# Side-chain swaps in a minibinder against an ArsR family regulator

The target is an ArsR family transcriptional regulator from a Thermoprotei archaeon.

Target sequence: MVKIVQLCMIITELLEKRHGIMREEEIISYLKNIYGNISLSEFKRALITLELRGIIYVEWFKKGSKIIRLRRAK

Starting binder: SEDENRVLDAILELSYLIRMLEAGRRSAAEVAAALRRMAEDLKKMGSRRPDLFAEQLEQAAEMVDSGEIELLKAQVRSYIEYAEQQSEGQ

Folding the sequences together gives this model.
């Protein structure tokens, strides 16, 4: 079972490697490649945690599509 | 669960809509309407937890209409803390 702290760290690292912007489904696909089956609710909780800590923005594109953007520190 | 996923998505979208309102990229009317549509969609699921959060979204829409944005932001922080507590409870 992947813990939320581990998800937060991996998502952040992945965003840094991808110039700070990824679609939600791209991140999910990457995580599934590494961990196989992941809990979607745990993934969404990781996004909420990262946004609370000021690390990312979650942006909505059309029809519920999400873009995850790495936030600059100030 | 799908109920939980939808509530978590609604929390994220609410946070996004507040940012858009403050940035001047969406009007209060547009944000309030979006919040009410989200509440309707959650009610269609017919489950207790989505129904309870739908009530919160309707209250959020009223706060947007009345310009009580700082109060709304404090309330959204409590929703985020609830979501975090669920993850720590596993």
């Amino acid at each position: 079972m992947v813990k939320i702290v581990q998800l937060c760290m991996i998502i952040t690292e992945l965003l840094e490697k991808r110039h700070g912007i990824m679609r939600e489904e791209e991140i999910i696909s990457y995580l599934k490649n590494i961990y196989g089956n992941i809990s979607l609710s745990e993934f969404k909780r990781a996004l909420i945690t990262l946004e609370l800590r000021g690390i990312i923005y979650v942006e909505w594109f059309k029809k519920g599509s999400k873009i995850i953007r790495l936030r600059r520190a100030k | 669960s799908e109920d939980e996923n939808r509530v978590l998505d609604a929390i994220l979208e609410l946070s996004y809509l507040i940012r858009m309102l403050e940035a001047g990229r969406r009007s209060a009317a547009e944000v309030a309407a979006a919040l009410r549509r989200m509440a309707e969609d959650l009610k269609k699921m017919g489950s207790r937890r989505p129904d309870l959060f739908a009530e919160q979204l309707e209250q959020a829409a009223e706060m947007v209409d009345s310009g009580e944005i700082e109060l709304l932001k404090a309330q959204v922080r409590s929703y985020i803390e609830y979501a975090e507590q669920q993850s720590e409870g596993q």

Nothing here is measured in an assay; every structure and effect on binding is a model's prediction.

## Leu12Phe and Arg19Ser

Judged against the starting design, the first reference, the Leu12Phe and Arg19Ser mutant's predicted hold is looser. On binder helix 1, Leu12 nestles among target Leu47, Ile48, Val58 and Trp60, while Arg19 pairs with target Glu51, touches Tyr57 and hydrogen-bonds to the Val58 backbone. The mutant cannot be placed reliably, but phenylalanine may crowd the patch, and serine lacks arginine's reach and charge.

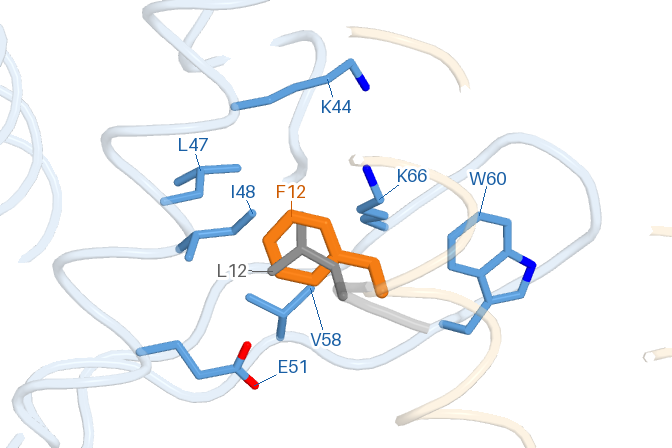
Leu12Phe near target Leu47, Ile48, Val58 and Trp60, with the old side chain gray, the new orange and target residues blue. Throughout, dashed lines are the polar contacts of just the one model drawn; the text goes by what most predictions agree on, which may be fewer bonds.

## Asp9Asn and Glu13Ile

Relative to the reference, Asp9Asn and Glu13Ile make a far poorer predicted binder. On helix 1, Asp9 forms salt bridges with target Lys44 and Lys66, and Glu13 rests against target Trp60. No dependable binding mode emerges. Neutral asparagine would forfeit both bridges, though either swap could be responsible.

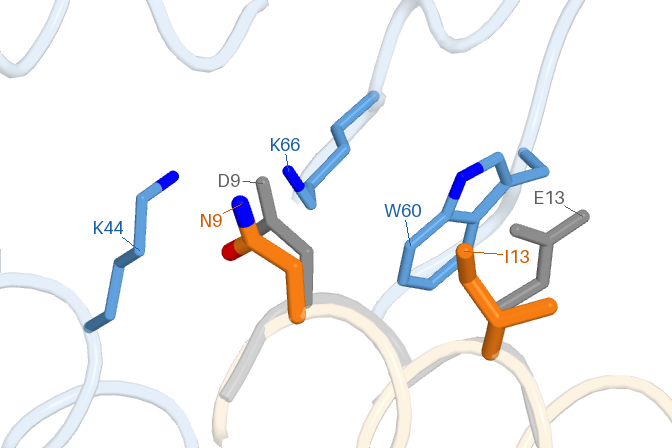
Asp9Asn and Glu13Ile overlaid on the earlier pose, beside target Lys44, Trp60 and Lys66.

## Glu4Tyr and Tyr16Trp

Taken together, Glu4Tyr and Tyr16Trp appear binding-neutral in the model, and the reference stays. On helix 1, Tyr4 touches target Ser41 and Arg45 but loses glutamate's bridge to Arg45. Trp16 still covers target Glu59 and Trp60, without tyrosine's hydrogen bond to the Trp60 backbone. New contacts from binder Asn5, Glu84 and Glu88 may compensate.

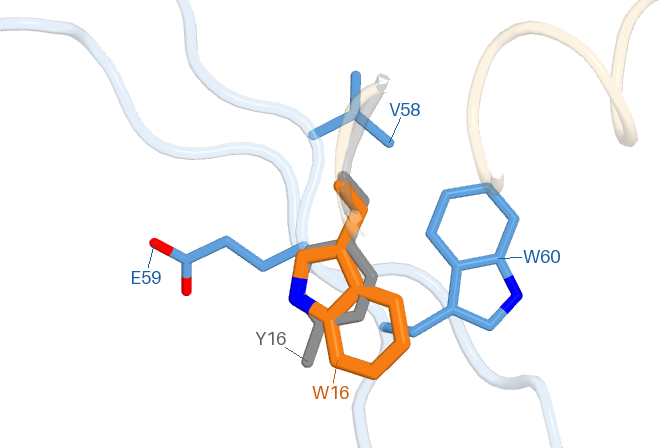
Tyr16Trp beside target Val58, Glu59 and Trp60.

## Leu8Ala and Arg19Thr

Carrying Leu8Ala and Arg19Thr, the binder is expected to be much weaker than the reference. Leu8, on helix 1, lies against target Ser41, Lys44, Arg45 and Ile48. The mutant's placement is uncertain, but alanine would leave much of that surface uncovered, and threonine cannot form the salt bridge to target Glu51.

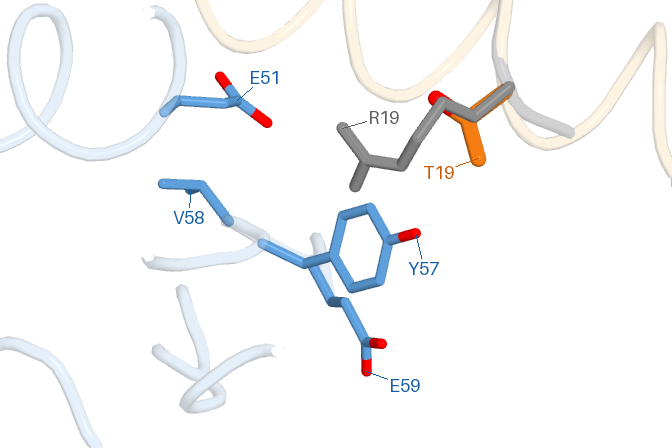
Arg19Thr overlaid on the earlier pose, near target Glu51, Tyr57 and Val58.

## Glu4Asp and Tyr16Phe

With Glu4Asp and Tyr16Phe, the modelled hold is about as firm as the reference's, and neither is kept. The shorter Asp4 only grazes target Ser41 and Arg45. Phe16 keeps the packing on target Glu59 and Trp60, and binder Arg77 gains contact with target Leu52. Tyrosine's hydroxyl seems dispensable here.

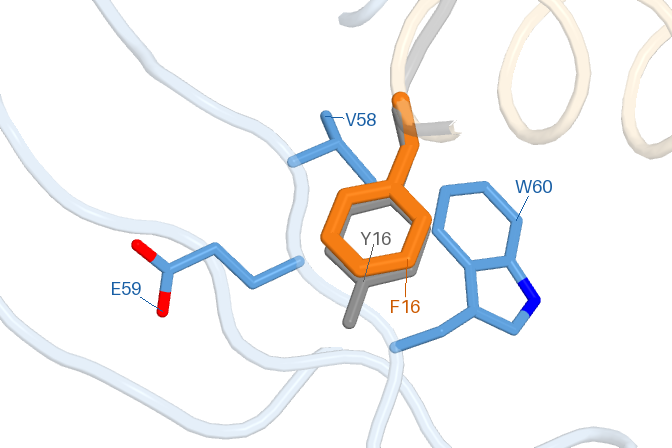
Tyr16Phe beside target Val58, Glu59 and Trp60.

## Leu12Val and Ser87Leu

Leu12Val and Ser87Leu make the design a far poorer binder in prediction. No trustworthy complex is available to explain why. Valine may be too short for the hydrophobic patch that Leu12 fills, while leucine adds bulk on helix 4 where Ser87 meets target Arg45.

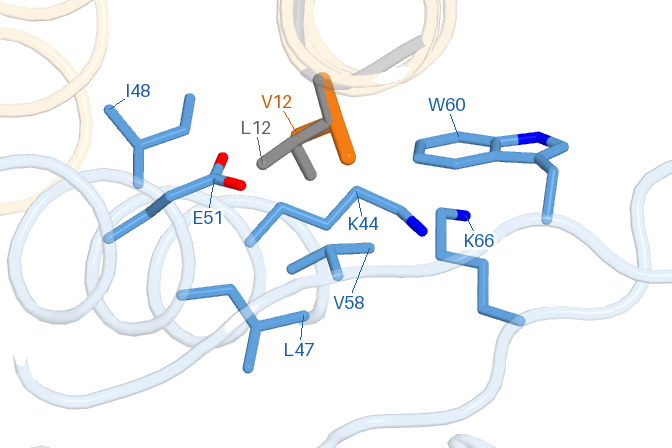
Leu12Val overlaid on the earlier pose, near target Leu47, Ile48, Val58 and Trp60.

## Leu12Trp and Glu13Leu

As a pair, Leu12Trp and Glu13Leu appear to strongly disfavor modelled binding. Both original residues touch target Trp60, and the new contacts are unresolved. Larger and smaller replacements for Leu12 alike accompany losses, suggesting a shape-specific fit, although each comes with a second swap.

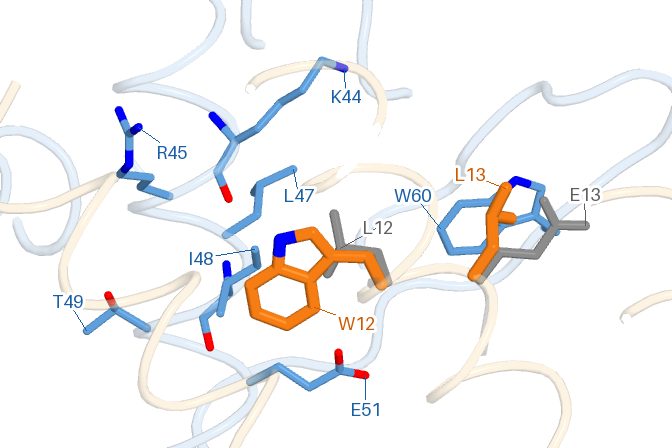
Leu12Trp and Glu13Leu overlaid on the earlier pose, near target Leu47, Ile48 and Trp60.

## Leu8His and Ala83Val

Carrying Leu8His and Ala83Val, the binder is predicted to be weaker than the reference. Its position on the target is unclear. Histidine brings polarity to leucine's packing site, and branched valine may disturb helix 4 where the Ala83 backbone hydrogen-bonds to target Arg45.

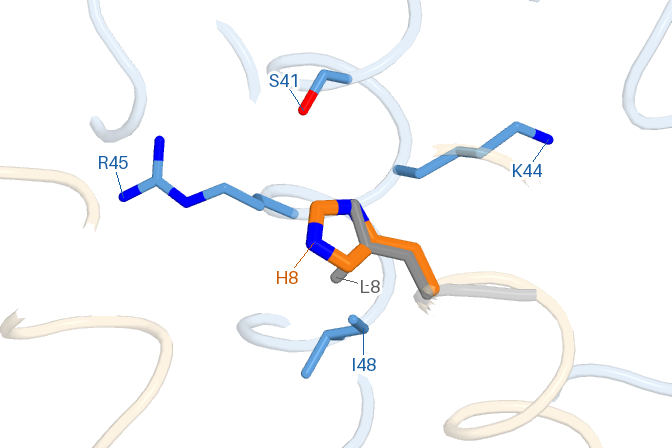
Leu8His among target Ser41, Lys44, Arg45 and Ile48.

## Asn5Tyr and Ser87Met

Judged against the reference, the Asn5Tyr and Ser87Met mutant has a looser computed hold. On helix 1, Asn5 hydrogen-bonds to the backbone of target Ser41 and touches Lys44. Both swaps enlarge small polar residues, so crowding is plausible, but there is no reliable structure to confirm it.

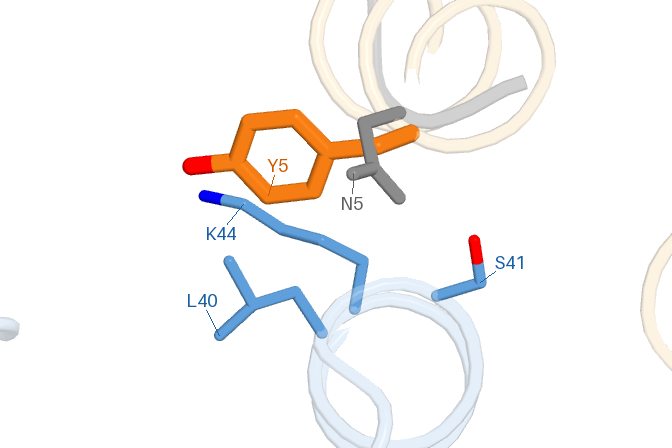
Asn5Tyr near target Leu40, Ser41 and Lys44.

## Ile80Arg and Glu84Leu

Relative to the reference, Ile80Arg and Glu84Leu make a far better predicted binder, and both carry forward. On helix 4, Arg80 keeps isoleucine's contact with target Ile48 and trades the one with Leu52 for a salt bridge to Glu51. Where Glu84 only brushes target Thr49, Leu84 packs against target Arg45 and Ile48. Charge pairing and added nonpolar cover may both contribute.

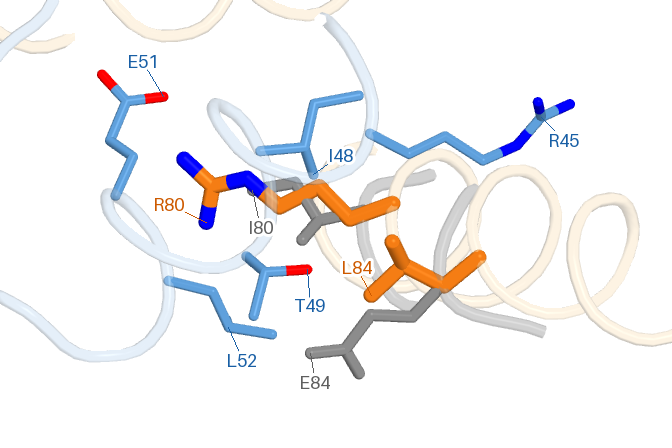
Ile80Arg and Glu84Leu facing target Arg45, Ile48, Thr49, Glu51 and Leu52.

## Arg37Glu and Asp51Glu

Together, the binder swaps Arg37Glu and Asp51Glu appear to favor binding in the model and join the reference. On helix 2, Arg37 has no steady partner, whereas Glu37 forms a salt bridge with target Lys63. Binder position 51, on helix 3, makes no lasting contact either way. The bridge is a plausible explanation, though untested alone.

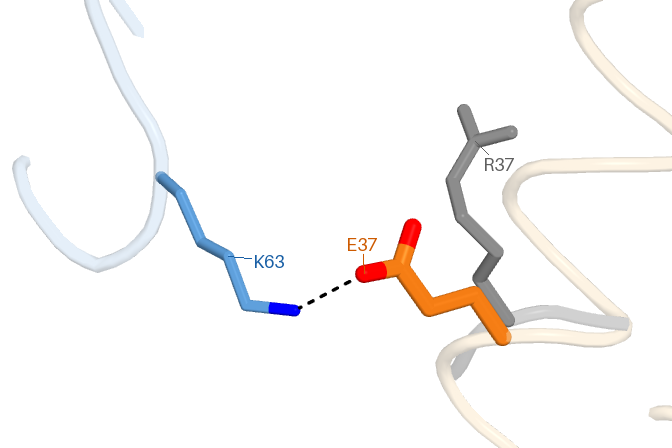
Arg37Glu beside target Lys63.

## Glu4Lys and Arg80Tyr

With Glu4Lys and Arg80Tyr, the binder is expected to be weaker than the reference. Lys4 puts a like charge beside target Arg45 in place of a salt bridge. Tyr80 touches target Ile48 and Leu52 but offers Glu51 only a hydrogen bond, and binder Leu8 loses contact with target Ile48. Poorer charge matching at either site could account for this.

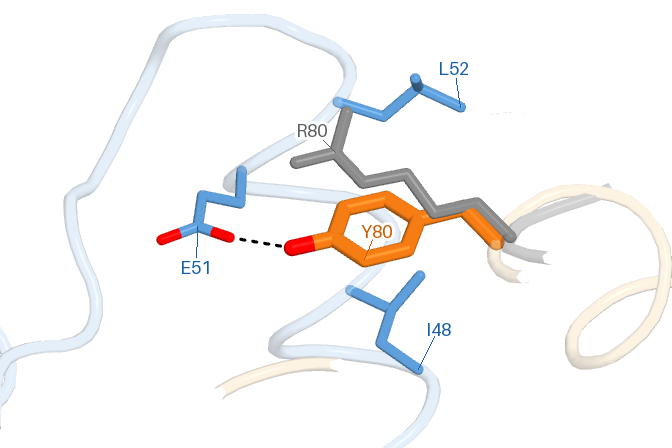
Arg80Tyr near target Ile48, Glu51 and Leu52.

## Leu8His and Glu81Arg

The Leu8His and Glu81Arg mutant's predicted hold is far looser than the reference's. His8 still meets target Lys44, Arg45 and Ile48 but leaves Ser41; position 81, on helix 4, has no steady contact before or after. Despite some new contacts elsewhere, binder Glu4 and Glu37 lose their salt bridges. The two His8 mutants together suggest that a polar ring fits poorly here.

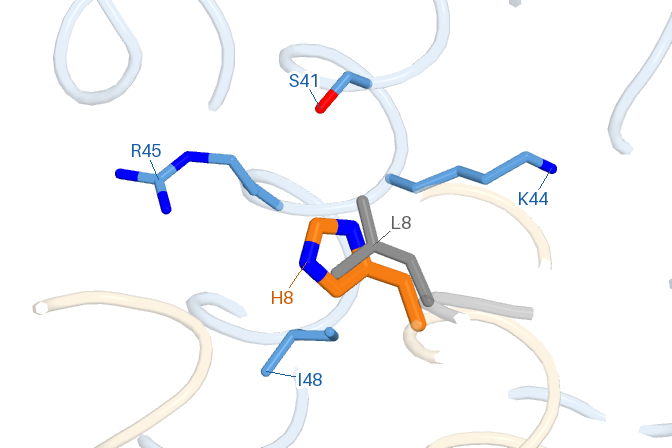
Leu8His beside target Ser41, Lys44, Arg45 and Ile48.

## Glu13Ile and Glu81Asn

Glu13Ile and Glu81Asn yield a far poorer computed binder than the reference. Of the original pair, only Glu13 steadily touches the target, at Trp60, and the mutant finds no convincing placement, so contacts explain little. Both replacements favor helices less than glutamate does and remove negative charge, which may matter.

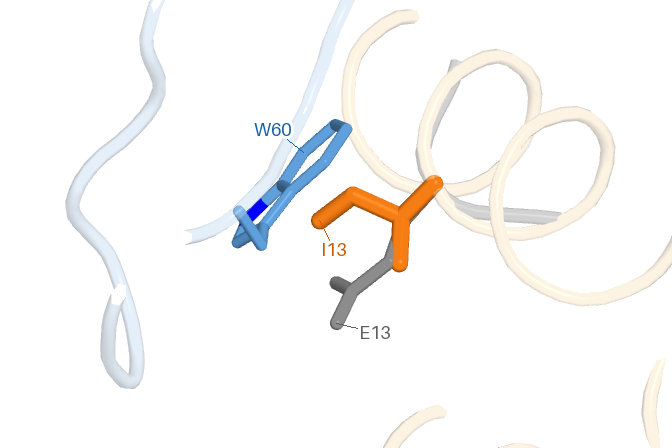
Glu13Ile overlaid on the earlier pose, beside target Trp60.

## Arg25Glu and Tyr82Glu

Taken together, Arg25Glu and Tyr82Glu appear to favor predicted binding, and this mutant becomes the reference. Neither position 25, in a loop, nor position 82, on helix 4, has a steady target partner before or after, so contacts do not explain the gain. A more negative binder might suit the target's basic face.

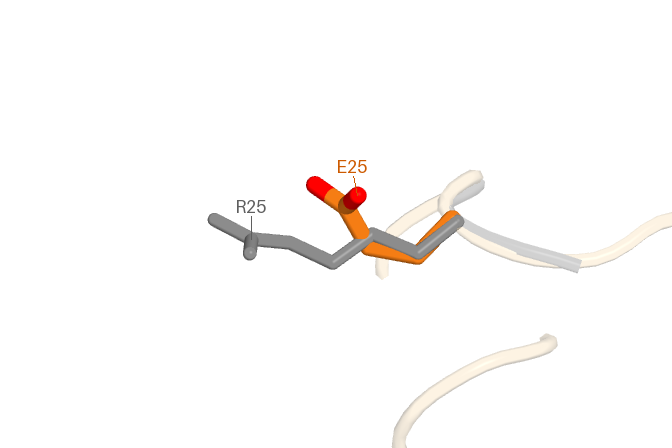
Arg25Glu, with no target residue close enough to draw.

## Ala83Gly and Leu84Met

Carrying Ala83Gly and Leu84Met, the binder is modelled as much weaker than the reference. Gly83 retains the backbone hydrogen bond to target Arg45, but Met84 merely skims Arg45, Ile48 and their neighbors. Binder Ser87 also loses a hydrogen bond to target Glu42. Glycine may loosen helix 4, and flexible methionine may pack less snugly than leucine.

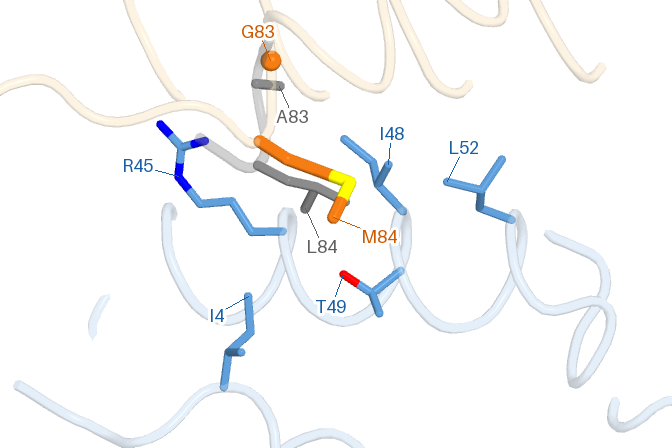
Ala83Gly and Leu84Met near target Arg45, Ile48, Thr49 and Leu52.

## Glu4Asp and Tyr16His

Judged against the reference, Glu4Asp and Tyr16His leave the predicted hold far looser. Asp4 again drops the bridge to target Arg45. His16 touches target Glu59 and Trp60 without the backbone hydrogen bond, and binder Asp41 loses its bridge to target Lys63. Since Asp4 is tolerated alongside Phe16, suspicion falls on histidine's smaller, more polar ring, although the references differ.

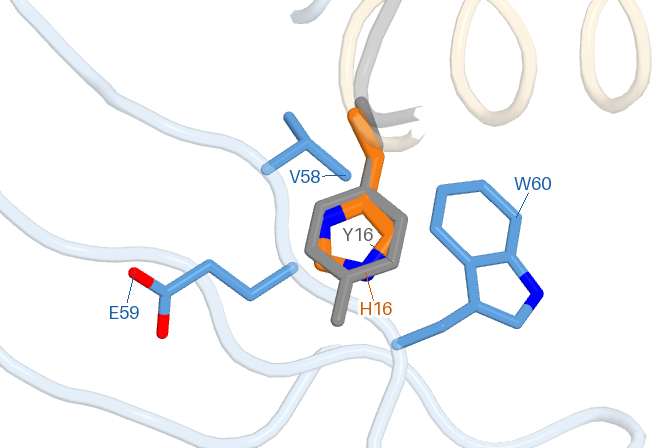
Tyr16His beside target Val58, Glu59 and Trp60.

## Arg19Val and Ser87Ile

Relative to the reference, Arg19Val and Ser87Ile make a far poorer modelled binder. The complex is too uncertain to read, but these nonpolar side chains can reproduce neither Arg19's bridge to target Glu51 nor Ser87's hydrogen bond to target Glu42.

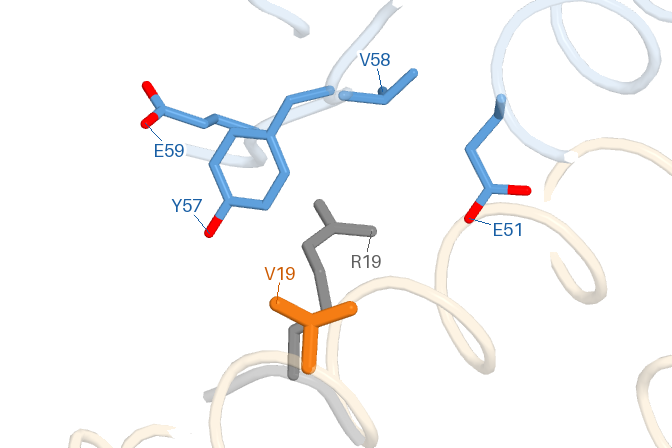
Arg19Val overlaid on the earlier pose, near target Glu51, Tyr57 and Val58.

## Glu13Arg and Tyr16Ser

In combination, Glu13Arg and Tyr16Ser appear to strongly disfavor computed binding. Arg13 still touches target Trp60. Ser16 hydrogen-bonds to the target's Val58 backbone but abandons Glu59 and Trp60, while binder Asn5 and Leu12 lose target Leu40 and Val58, respectively. This fits a need for a sizeable aromatic ring at 16, though the charge reversal may also cost.

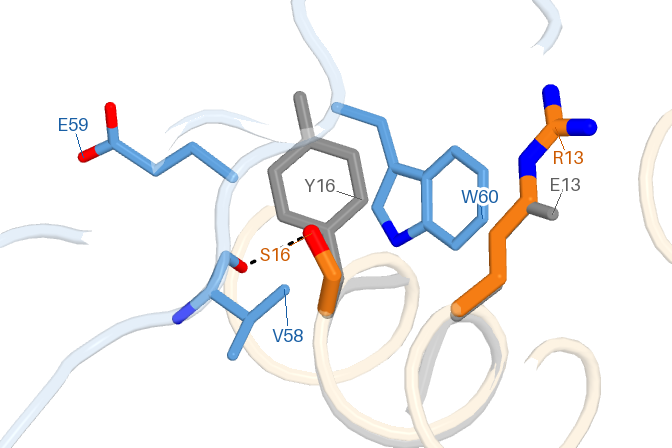
Glu13Arg and Tyr16Ser near target Val58, Glu59 and Trp60.

## The final design and what the target favors

The best design carries Arg25Glu, Arg37Glu, Asp51Glu, Ile80Arg, Tyr82Glu and Glu84Leu, and is predicted to bind far better than the start.

Final binder: SEDENRVLDAILELSYLIRMLEAGERSAAEVAAALREMAEDLKKMGSRRPELFAEQLEQAAEMVDSGEIELLKAQVRSYREEALQQSEGQ

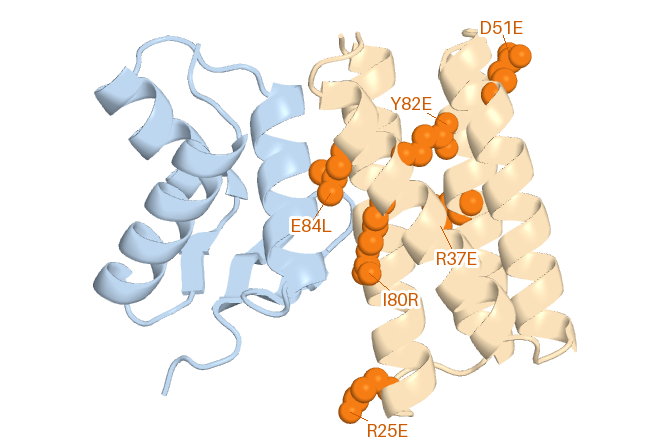
The final complex, with the target pale blue, the binder pale orange and side chains that differ from the start as orange spheres.

Because the swaps come in pairs, preferences at single positions are inferences. The predictions favor leucines at binder positions 8, 12 and 84, gathered around target Ile48, and tyrosine, phenylalanine or tryptophan at 16, lying over target Glu59 and Trp60.

Around that core they favor complementary charges: binder Arg19 and Arg80 for target Glu51, Asp9 for target Lys44 and Lys66, and Glu37 and Asp41 for target Lys63. Binder position 4 seems more forgiving, although lysine there sits unfavorably beside target Arg45.

On the binder, they argue for keeping Glu13 and Ala83, and against resizing Leu12, putting alanine or histidine at 8, shortening Arg19, placing a smaller polar residue at 16, or replacing Asn5 and Ser87 with bulky hydrophobic side chains.